User: The target is a DUF4174 domain-containing protein from Vibrio.

Target sequence: MRILIWVLSMTTMSVLASSKSDASFLHLSEMKWQYRILLIQDRHDYQQTLTNASAEIADRHLVWFLVSPSQVVSNLAGSVPEPLQQDVRQRLSDKPVVLIGKDGGTKMREERLSLPSIFSTIDSMPMRQAEMNSKLL

Starting binder sequence: QLDKEIDKLFDKIIKAVKKEYKNNPKAYKTLKVALKYFKKKLKKKDKKITKKIYDEIMSLFEKAKDKKSLEILLYVIMNKAFGGPV

This is the structural model for those sequences.
């Protein structure tokens, strides 16, 4: 029973499985090779836009952090640990939207959140193409 | 022949990644999938280009002694050798 639940979760809900284990993420560097990361300065109430796209976000192994003066919110379960909040605030540059690849490198910096643009950029990446190819195998 | 040598090299790289990421199975699975895909793409390139890329990867792998040098090799495979962001 327990093994079957985890197997199904891993095949259909990679974000949820990572949420339970991700309570231990203290730094962005610990997410390398597991997740793409989207950092967003919350200036336009983007949370509804992000939750409306949860399936597309999960399919791309994308973890988002929505940053305001008072808090950092994420699609990771639970609260974001203070060291991770600090990493997120430092990694946001002079642009309010930052996409980080699975290699930990910055892939986009933009003024406004555009999920179609983010998804198109991710889908052009060789590692994303490898992931999509393995689902067909 | 070159295809056989590529298989041997990538098998060694996957084993090294398995050892280095034994405590992070999600990262290992991601890297294994990527390495198998890029191996397949490498074999489909022009033979001279394939040989040049193979020699670079082999040289870097022979020098890979720790986690940092292994990650440099992975970066080269995914970004430099196969063109484009990861």
């Amino acid at each position: 029973m327990r093994i079957l639940i985890w197997v199904l979760s891993m095949t259909t809900m990679s974000v949820l499985a990572s949420s339970k284990s991700d309570a231990s993420f203290l730094h962005l560097s610990e997410m390398k090779w597991q997740y793409r990361i989207l950092l967003i300065q919350d200036r336009h109430d983007y949370q509804q836009t992000l939750t409306n796209a949860s399936a597309e976000i999960a399919d791309r192994h994308l973890v988002w952090f929505l940053v305001s003066p008072s808090q950092v919110v994420s699609n990771l379960a639970g609260s974001v640990p203070e060291p991770l909040q600090q990493d997120v605030r430092q990694r946001l540059s002079d642009k309010p939207v930052v996409l980080i690849g699975k290699d930990g490198g910055t892939k986009m910096r933009e003024e406004r959140l555009s999920l179609p643009s983010i998804f198109s950029t991710i889908d052009s990446m060789p590692m994303r193409q490898a992931e999509m190819n393995s689902k067909l195998l | 022949q070159l295809d056989k040598e590529i298989d041997k090299l990538f098998d060694k790289i996957i084993k090294a990644v398995k050892k280095e990421y034994k405590n992070n199975p999600k990262a290992y699975k991601t890297l294994k999938v990527a390495l198998k895909y890029f191996k397949k793409k490498l074999k489909k390139k022009d033979k001279k280009i394939t040989k040049k890329i193979y020699d670079e990867i082999m040289s870097l792998f022979e020098k890979a002694k720790d986690k940092k040098s292994l990650e440099i090799l992975l970066y080269v495979i995914m970004n430099k050798a196969f063109g484009g962001p990861v």

Model: All structures and binding outcomes here are computed predictions, not measurements.

User: What happens if the first step changes the binder with N24S and F38V?

Model: Predicted affinity falls, so the starting design remains the current lead. Loop position 24 only grazes target Gln34 either way. In helix 2, Phe38 rests against target Pro126, a contact the shorter valine loses, which may explain the decline.

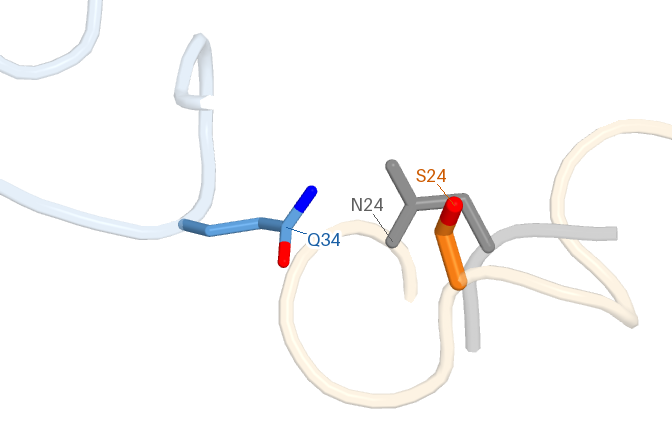
N24S beside target Gln34, with the old side chain gray, the new one orange and target residues blue. The close-ups each come from a single predicted structure, whose polar contacts are dashed; the text follows the consensus of the predictions, so the two can differ.

User: What about A27Q with A34V?

Model: Predicted affinity falls sharply, and both are discarded. These helix 2 alanines sit close to the target, Ala27 by its Lys32, Trp33 and Gln34, and Ala34 by its Met127 and Ala130. The variant has no reliable modelled placement, so crowding is only a guess.

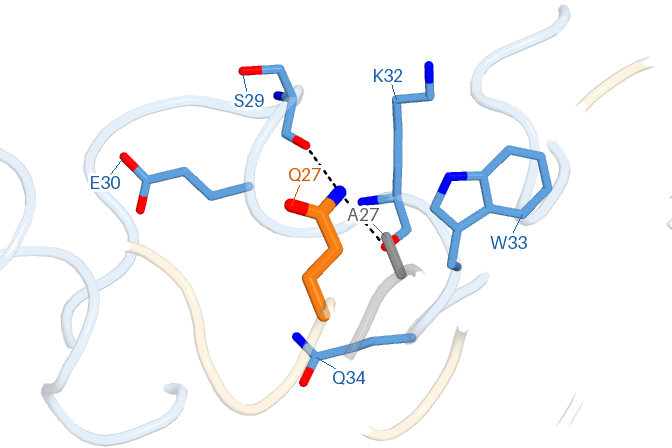
A27Q with target Lys32, Trp33 and Gln34.

User: How do T30N and V86P fare?

Model: Predicted affinity rises sharply, making this the current lead. In helix 2, Thr30 hydrogen-bonds to the backbone of target Trp33, while Asn30's amide reaches the backbone of Gln34 as well. At the binder's tip, Pro86 keeps valine's contacts with target Asp103 and Met127 and adds Trp33. Binder Glu71 also gains a hydrogen bond to that tryptophan. Either change could contribute.

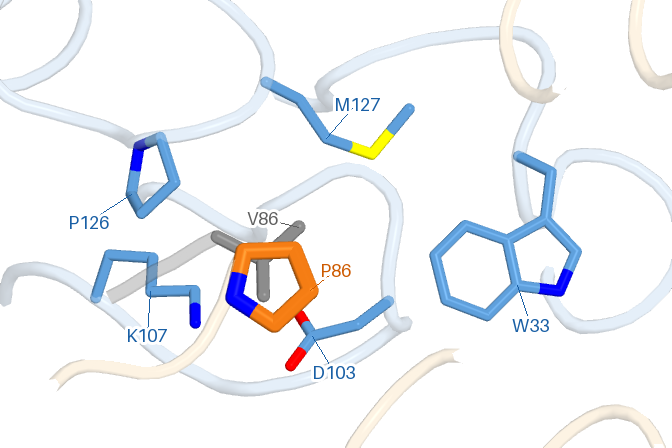
V86P with target Trp33, Asp103 and Met127.

User: And N30L with P86I?

Model: There is a large fall in predicted affinity, so Asn30 and Pro86 stay. Leucine touches target Gln34, but its hydrocarbon side chain cannot make the backbone hydrogen bonds. Ile86 loses target Trp33 and Met127 and merely skims Asp103 and Lys107. Both losses plausibly matter.

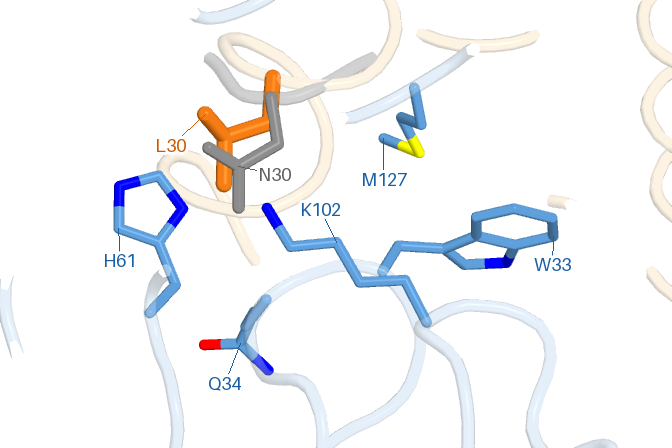
N30L with target Trp33, Gln34 and Lys102.

User: Suppose the step is N30T with K41Q?

Model: Predicted affinity falls, and the current lead stands. Thr30 bonds to the backbone of target Trp33 but misses Gln34. Position 41, further along helix 2, has no lasting hold on the target with either residue, so the missing bond is the likelier cause.

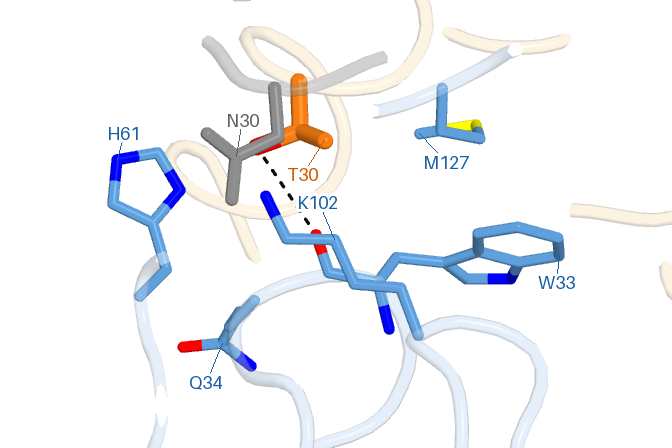
N30T with target Trp33, Gln34 and Lys102.

User: What do L31V and A34N do?

Model: Predicted affinity falls steeply, and neither is kept. In the current lead, helix 2 sets Leu31 against target Trp33 and Ala34 against target Met127. Shortening one and making the other larger and polar may spoil this hydrophobic fit, but the modelled complex is too uncertain to show how.

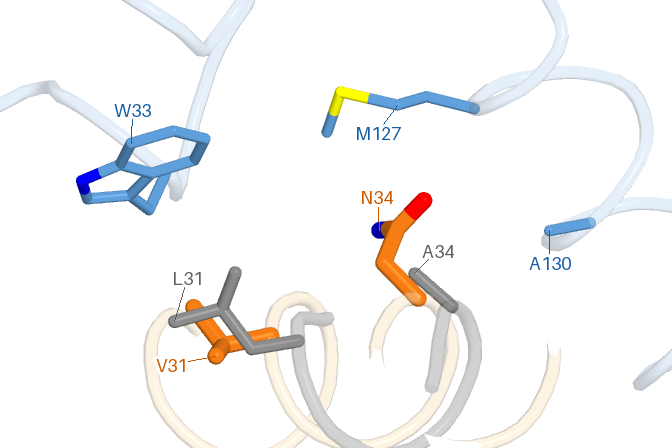
A34N and L31V with target Trp33, Met127 and Ala130.

User: How about A27I and Y37W?

Model: This pair is set aside after a large fall in predicted affinity. Ile27 adds target Gln34 to alanine's contact with Trp33, and Trp37 in helix 2 meets target Gln129, Ala130 and Asn133 just as tyrosine does. However, binder Tyr21, Asn24 and Lys26 lose contacts with the target's Trp33 to Tyr35 loop, suggesting that added bulk disturbs the fit.

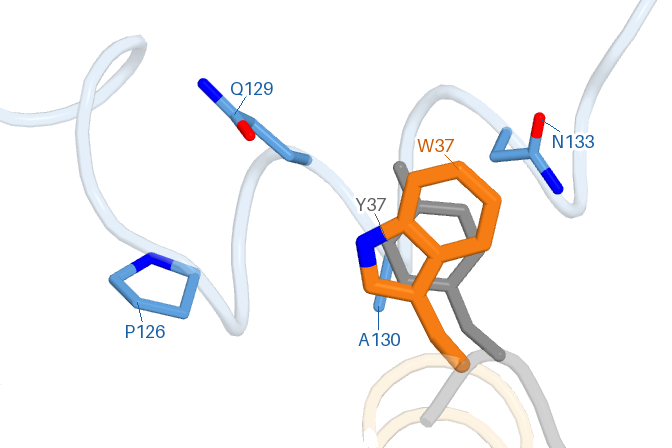
Y37W with target Gln129, Ala130 and Asn133.

User: What follows from E71P with F82Y, both in helix 4?

Model: Predicted affinity falls, leaving the current lead in place. Glu71 makes a salt bridge with target Lys32 and a hydrogen bond to Trp33. Proline loses both and can also strain a helix. Tyr82 keeps phenylalanine's contact with target Pro126, so position 71 is the more obvious suspect.

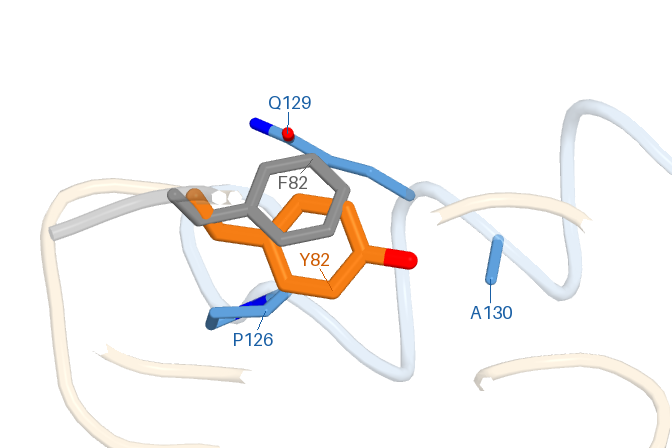
F82Y with target Pro126, Gln129 and Ala130.

User: And N30T paired with Y37F?

Model: Neither carries forward, as predicted affinity falls. Phe37 keeps tyrosine's contacts with target Gln129, Ala130 and Asn133, while Thr30 again lacks the bond to target Gln34's backbone. Falling with either partner change points toward a preference for asparagine over threonine, though that swap is never tested alone.

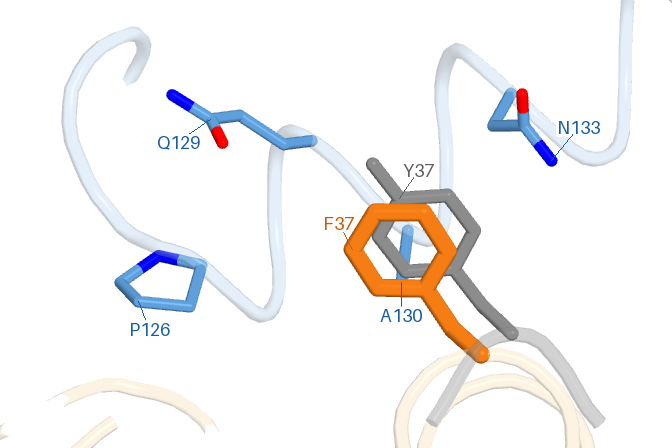
Y37F with target Gln129, Ala130 and Asn133.

User: What is the result of K26R with A81I?

Model: Predicted affinity rises, and this becomes the current lead. At the start of helix 2, Arg26 keeps lysine's contacts with target Gln34 and Tyr35, including the hydrogen bond to Tyr35, and its charged tip adds a salt bridge to target Asp22. Position 81 in helix 4 stays clear of the target. The bridge may help, but an indirect effect of Ile81 is also possible.

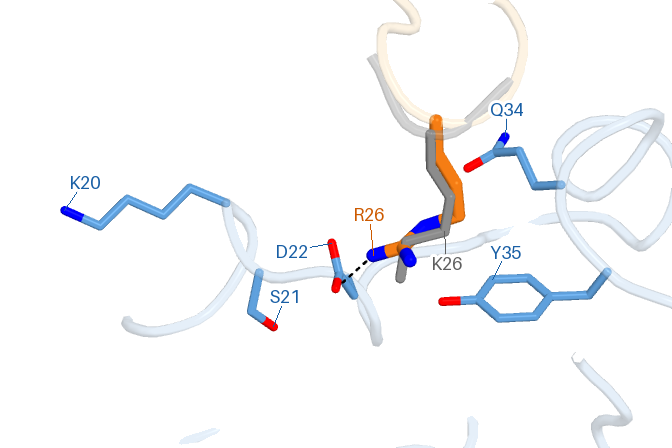
K26R with target Asp22, Gln34 and Tyr35.

User: Then R26Q and L31F?

Model: Predicted affinity holds about level, so Arg26 and Leu31 remain. Gln26 keeps target Gln34 but loses Asp22 and Tyr35. The larger Phe31 reaches target Met127 as well as Trp33, although binder Tyr21 and Met78 lose that tryptophan. Gains and losses may cancel.

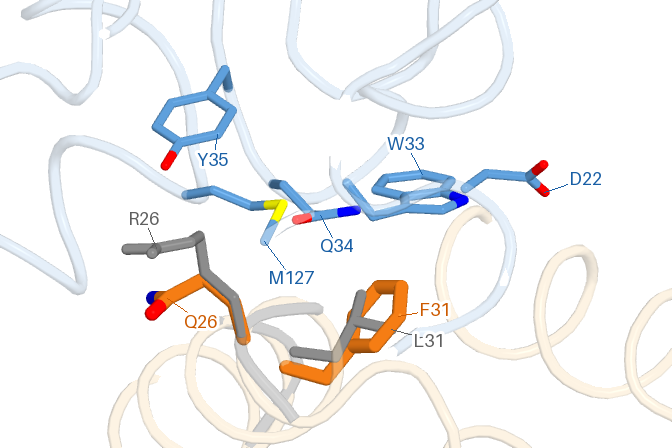
R26Q and L31F with target Asp22, Trp33, Tyr35 and Met127.

User: Where do Y37R and F82Y take it?

Model: Predicted affinity falls, and both are dropped. Arg37 keeps target Ala130 and Asn133 but loses Gln129, which Tyr82 now touches alongside Pro126. A flexible, charged chain may cover this target helix less well than a ring, though Tyr82 could share the blame.

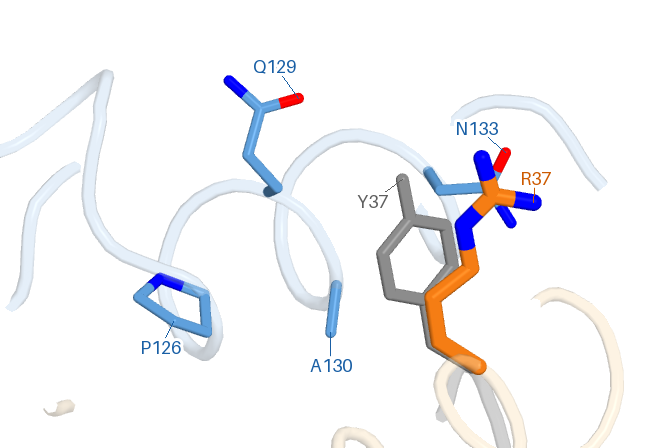
Y37R with target Gln129, Ala130 and Asn133.

User: What about Y21F with Y75I?

Model: A rise in predicted affinity makes this the current lead. Phe21 in helix 1 leans on target Trp33 as tyrosine does. In helix 4, Tyr75 brushes target Asp103, while Ile75 brushes both Asp103 and Trp33, and binder Met78 gains target Pro126. More hydrophobic surroundings may suit the tryptophan, but these small differences do not clearly explain the gain.

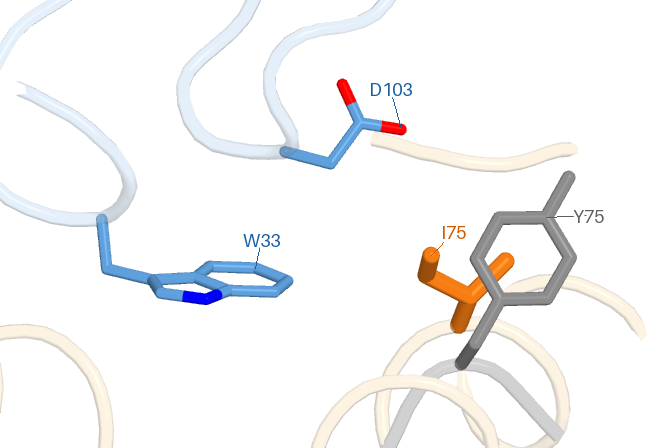
Y75I with target Trp33 and Asp103.

User: How does N30D with L31F turn out?

Model: Predicted affinity falls, so the current lead is unchanged. Asp30 trades the backbone hydrogen bonds for a salt bridge with target Lys102, placing its negative charge near target Glu131. Phe31 again touches target Trp33 and Met127. Since it appears tolerated alongside Gln26, aspartate is the likelier problem.

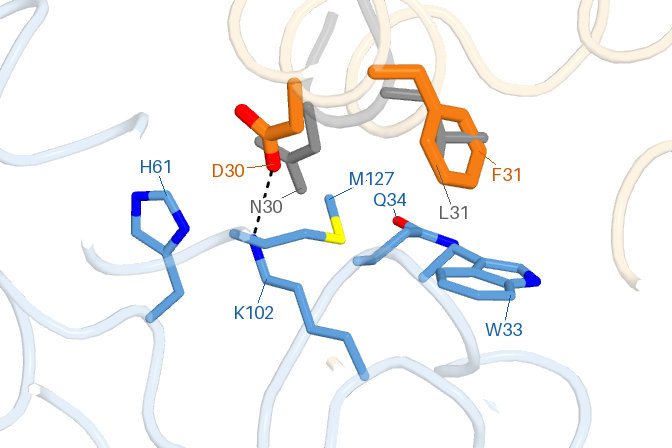
N30D and L31F with target Trp33, Gln34, Lys102 and Met127.

User: And N30Q with F38L?

Model: Predicted affinity barely moves, and the pair is not adopted. Gln30, a longer neutral amide, keeps the bond to target Gln34's backbone and swaps the Trp33 bond for one to Lys102. Leu38 loses target Pro126, but new contacts, such as binder Leu31 with target Met127, may compensate.

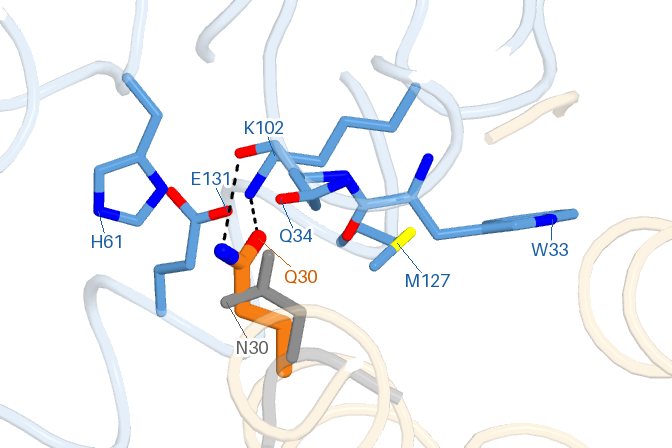
N30Q with target Trp33, Gln34 and Lys102.

User: What do F21W and A34L bring?

Model: They bring a fall in predicted affinity and are left behind. Trp21 still meets target Trp33, and Leu34 still meets target Met127, but binder Met78 loses that methionine. Leucine may crowd it out, which would fit the declines with valine and asparagine at 34, though each comes with a second change.

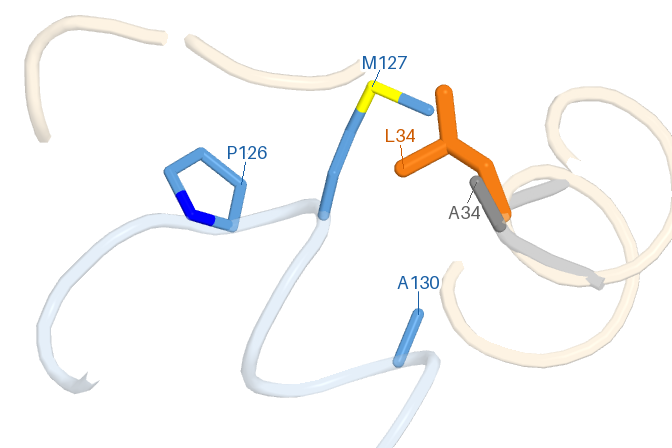
A34L with target Pro126, Met127 and Ala130.

User: How about L31V with E71R?

Model: Predicted affinity falls, and the current lead stays. Val31 and Arg71 both touch target Trp33, but arginine loses glutamate's hydrogen bond to it and the salt bridge to target Lys32, and the binder shifts position. As with proline, losing the acid probably costs something, although the smaller Val31 may contribute.

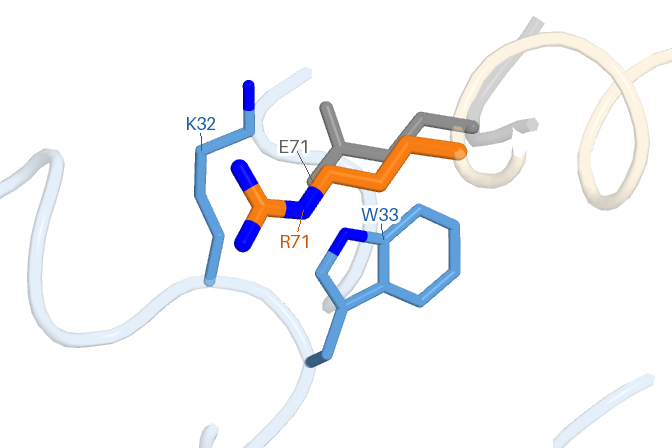
E71R with target Lys32 and Trp33.

User: And N24L with M78K?

Model: Predicted affinity is essentially unchanged, so neither is taken up. Leu24 loosens asparagine's contact with target Gln34. In helix 4, Lys78 keeps target Pro126 but gives up methionine's contacts with Trp33 and Met127. It gains a salt bridge to target Asp103 while approaching the positive Lys107, perhaps an even trade.

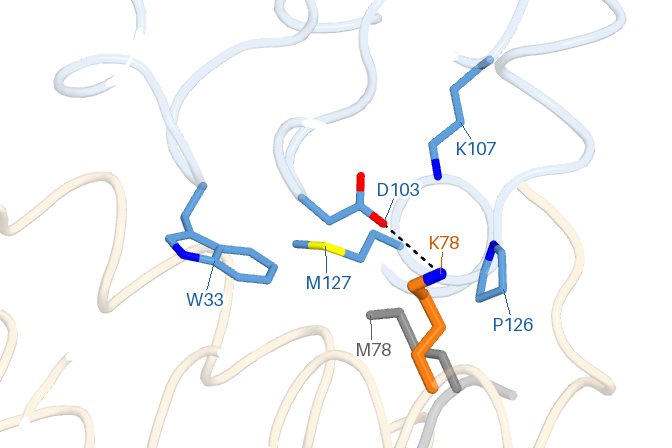
M78K with target Trp33, Asp103, Lys107 and Met127.

User: Which design is best overall?

Model: It is the current lead, carrying Y21F, K26R, T30N, Y75I, A81I and V86P. Its predicted affinity is far above the starting design's, and its interface is modelled with confidence.

Final sequence: QLDKEIDKLFDKIIKAVKKEFKNNPRAYKNLKVALKYFKKKLKKKDKKITKKIYDEIMSLFEKAKDKKSLEILLIVIMNKIFGGPP

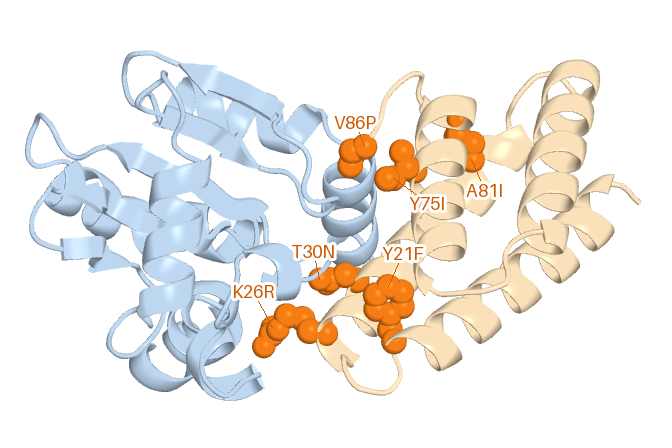
The whole final complex, with the target pale blue, the binder pale orange and side chains that differ from the start as orange spheres.

User: What does this target want from a binder?

Model: The predictions favor hydrophobic cover for target Trp33 and Met127, supplied by binder Phe21, Ala27, Leu31, Ala34 and Met78. Binder Phe38 and Phe82 lie against target Pro126, and Tyr37 spans the target helix at Gln129, Ala130 and Asn133.

Among polar contacts, they favor a neutral amide at binder position 30 that bonds to the target backbone at Gln34, and glutamate at 71 facing target Lys32 and Trp33. Arginine at 26 suits target Gln34 and Tyr35, though its bridge to Asp22 is not a steady feature of the final model. Ile75, Ile81 and Pro86 arrive in favorable pairs, but their own contributions are unresolved.

The predictions argue against enlarging the binder's alanines at 27 and 34, putting leucine, aspartate or threonine at 30, replacing Tyr37, or removing the acid at 71. Because every step combines two changes, these preferences for single positions remain inferences.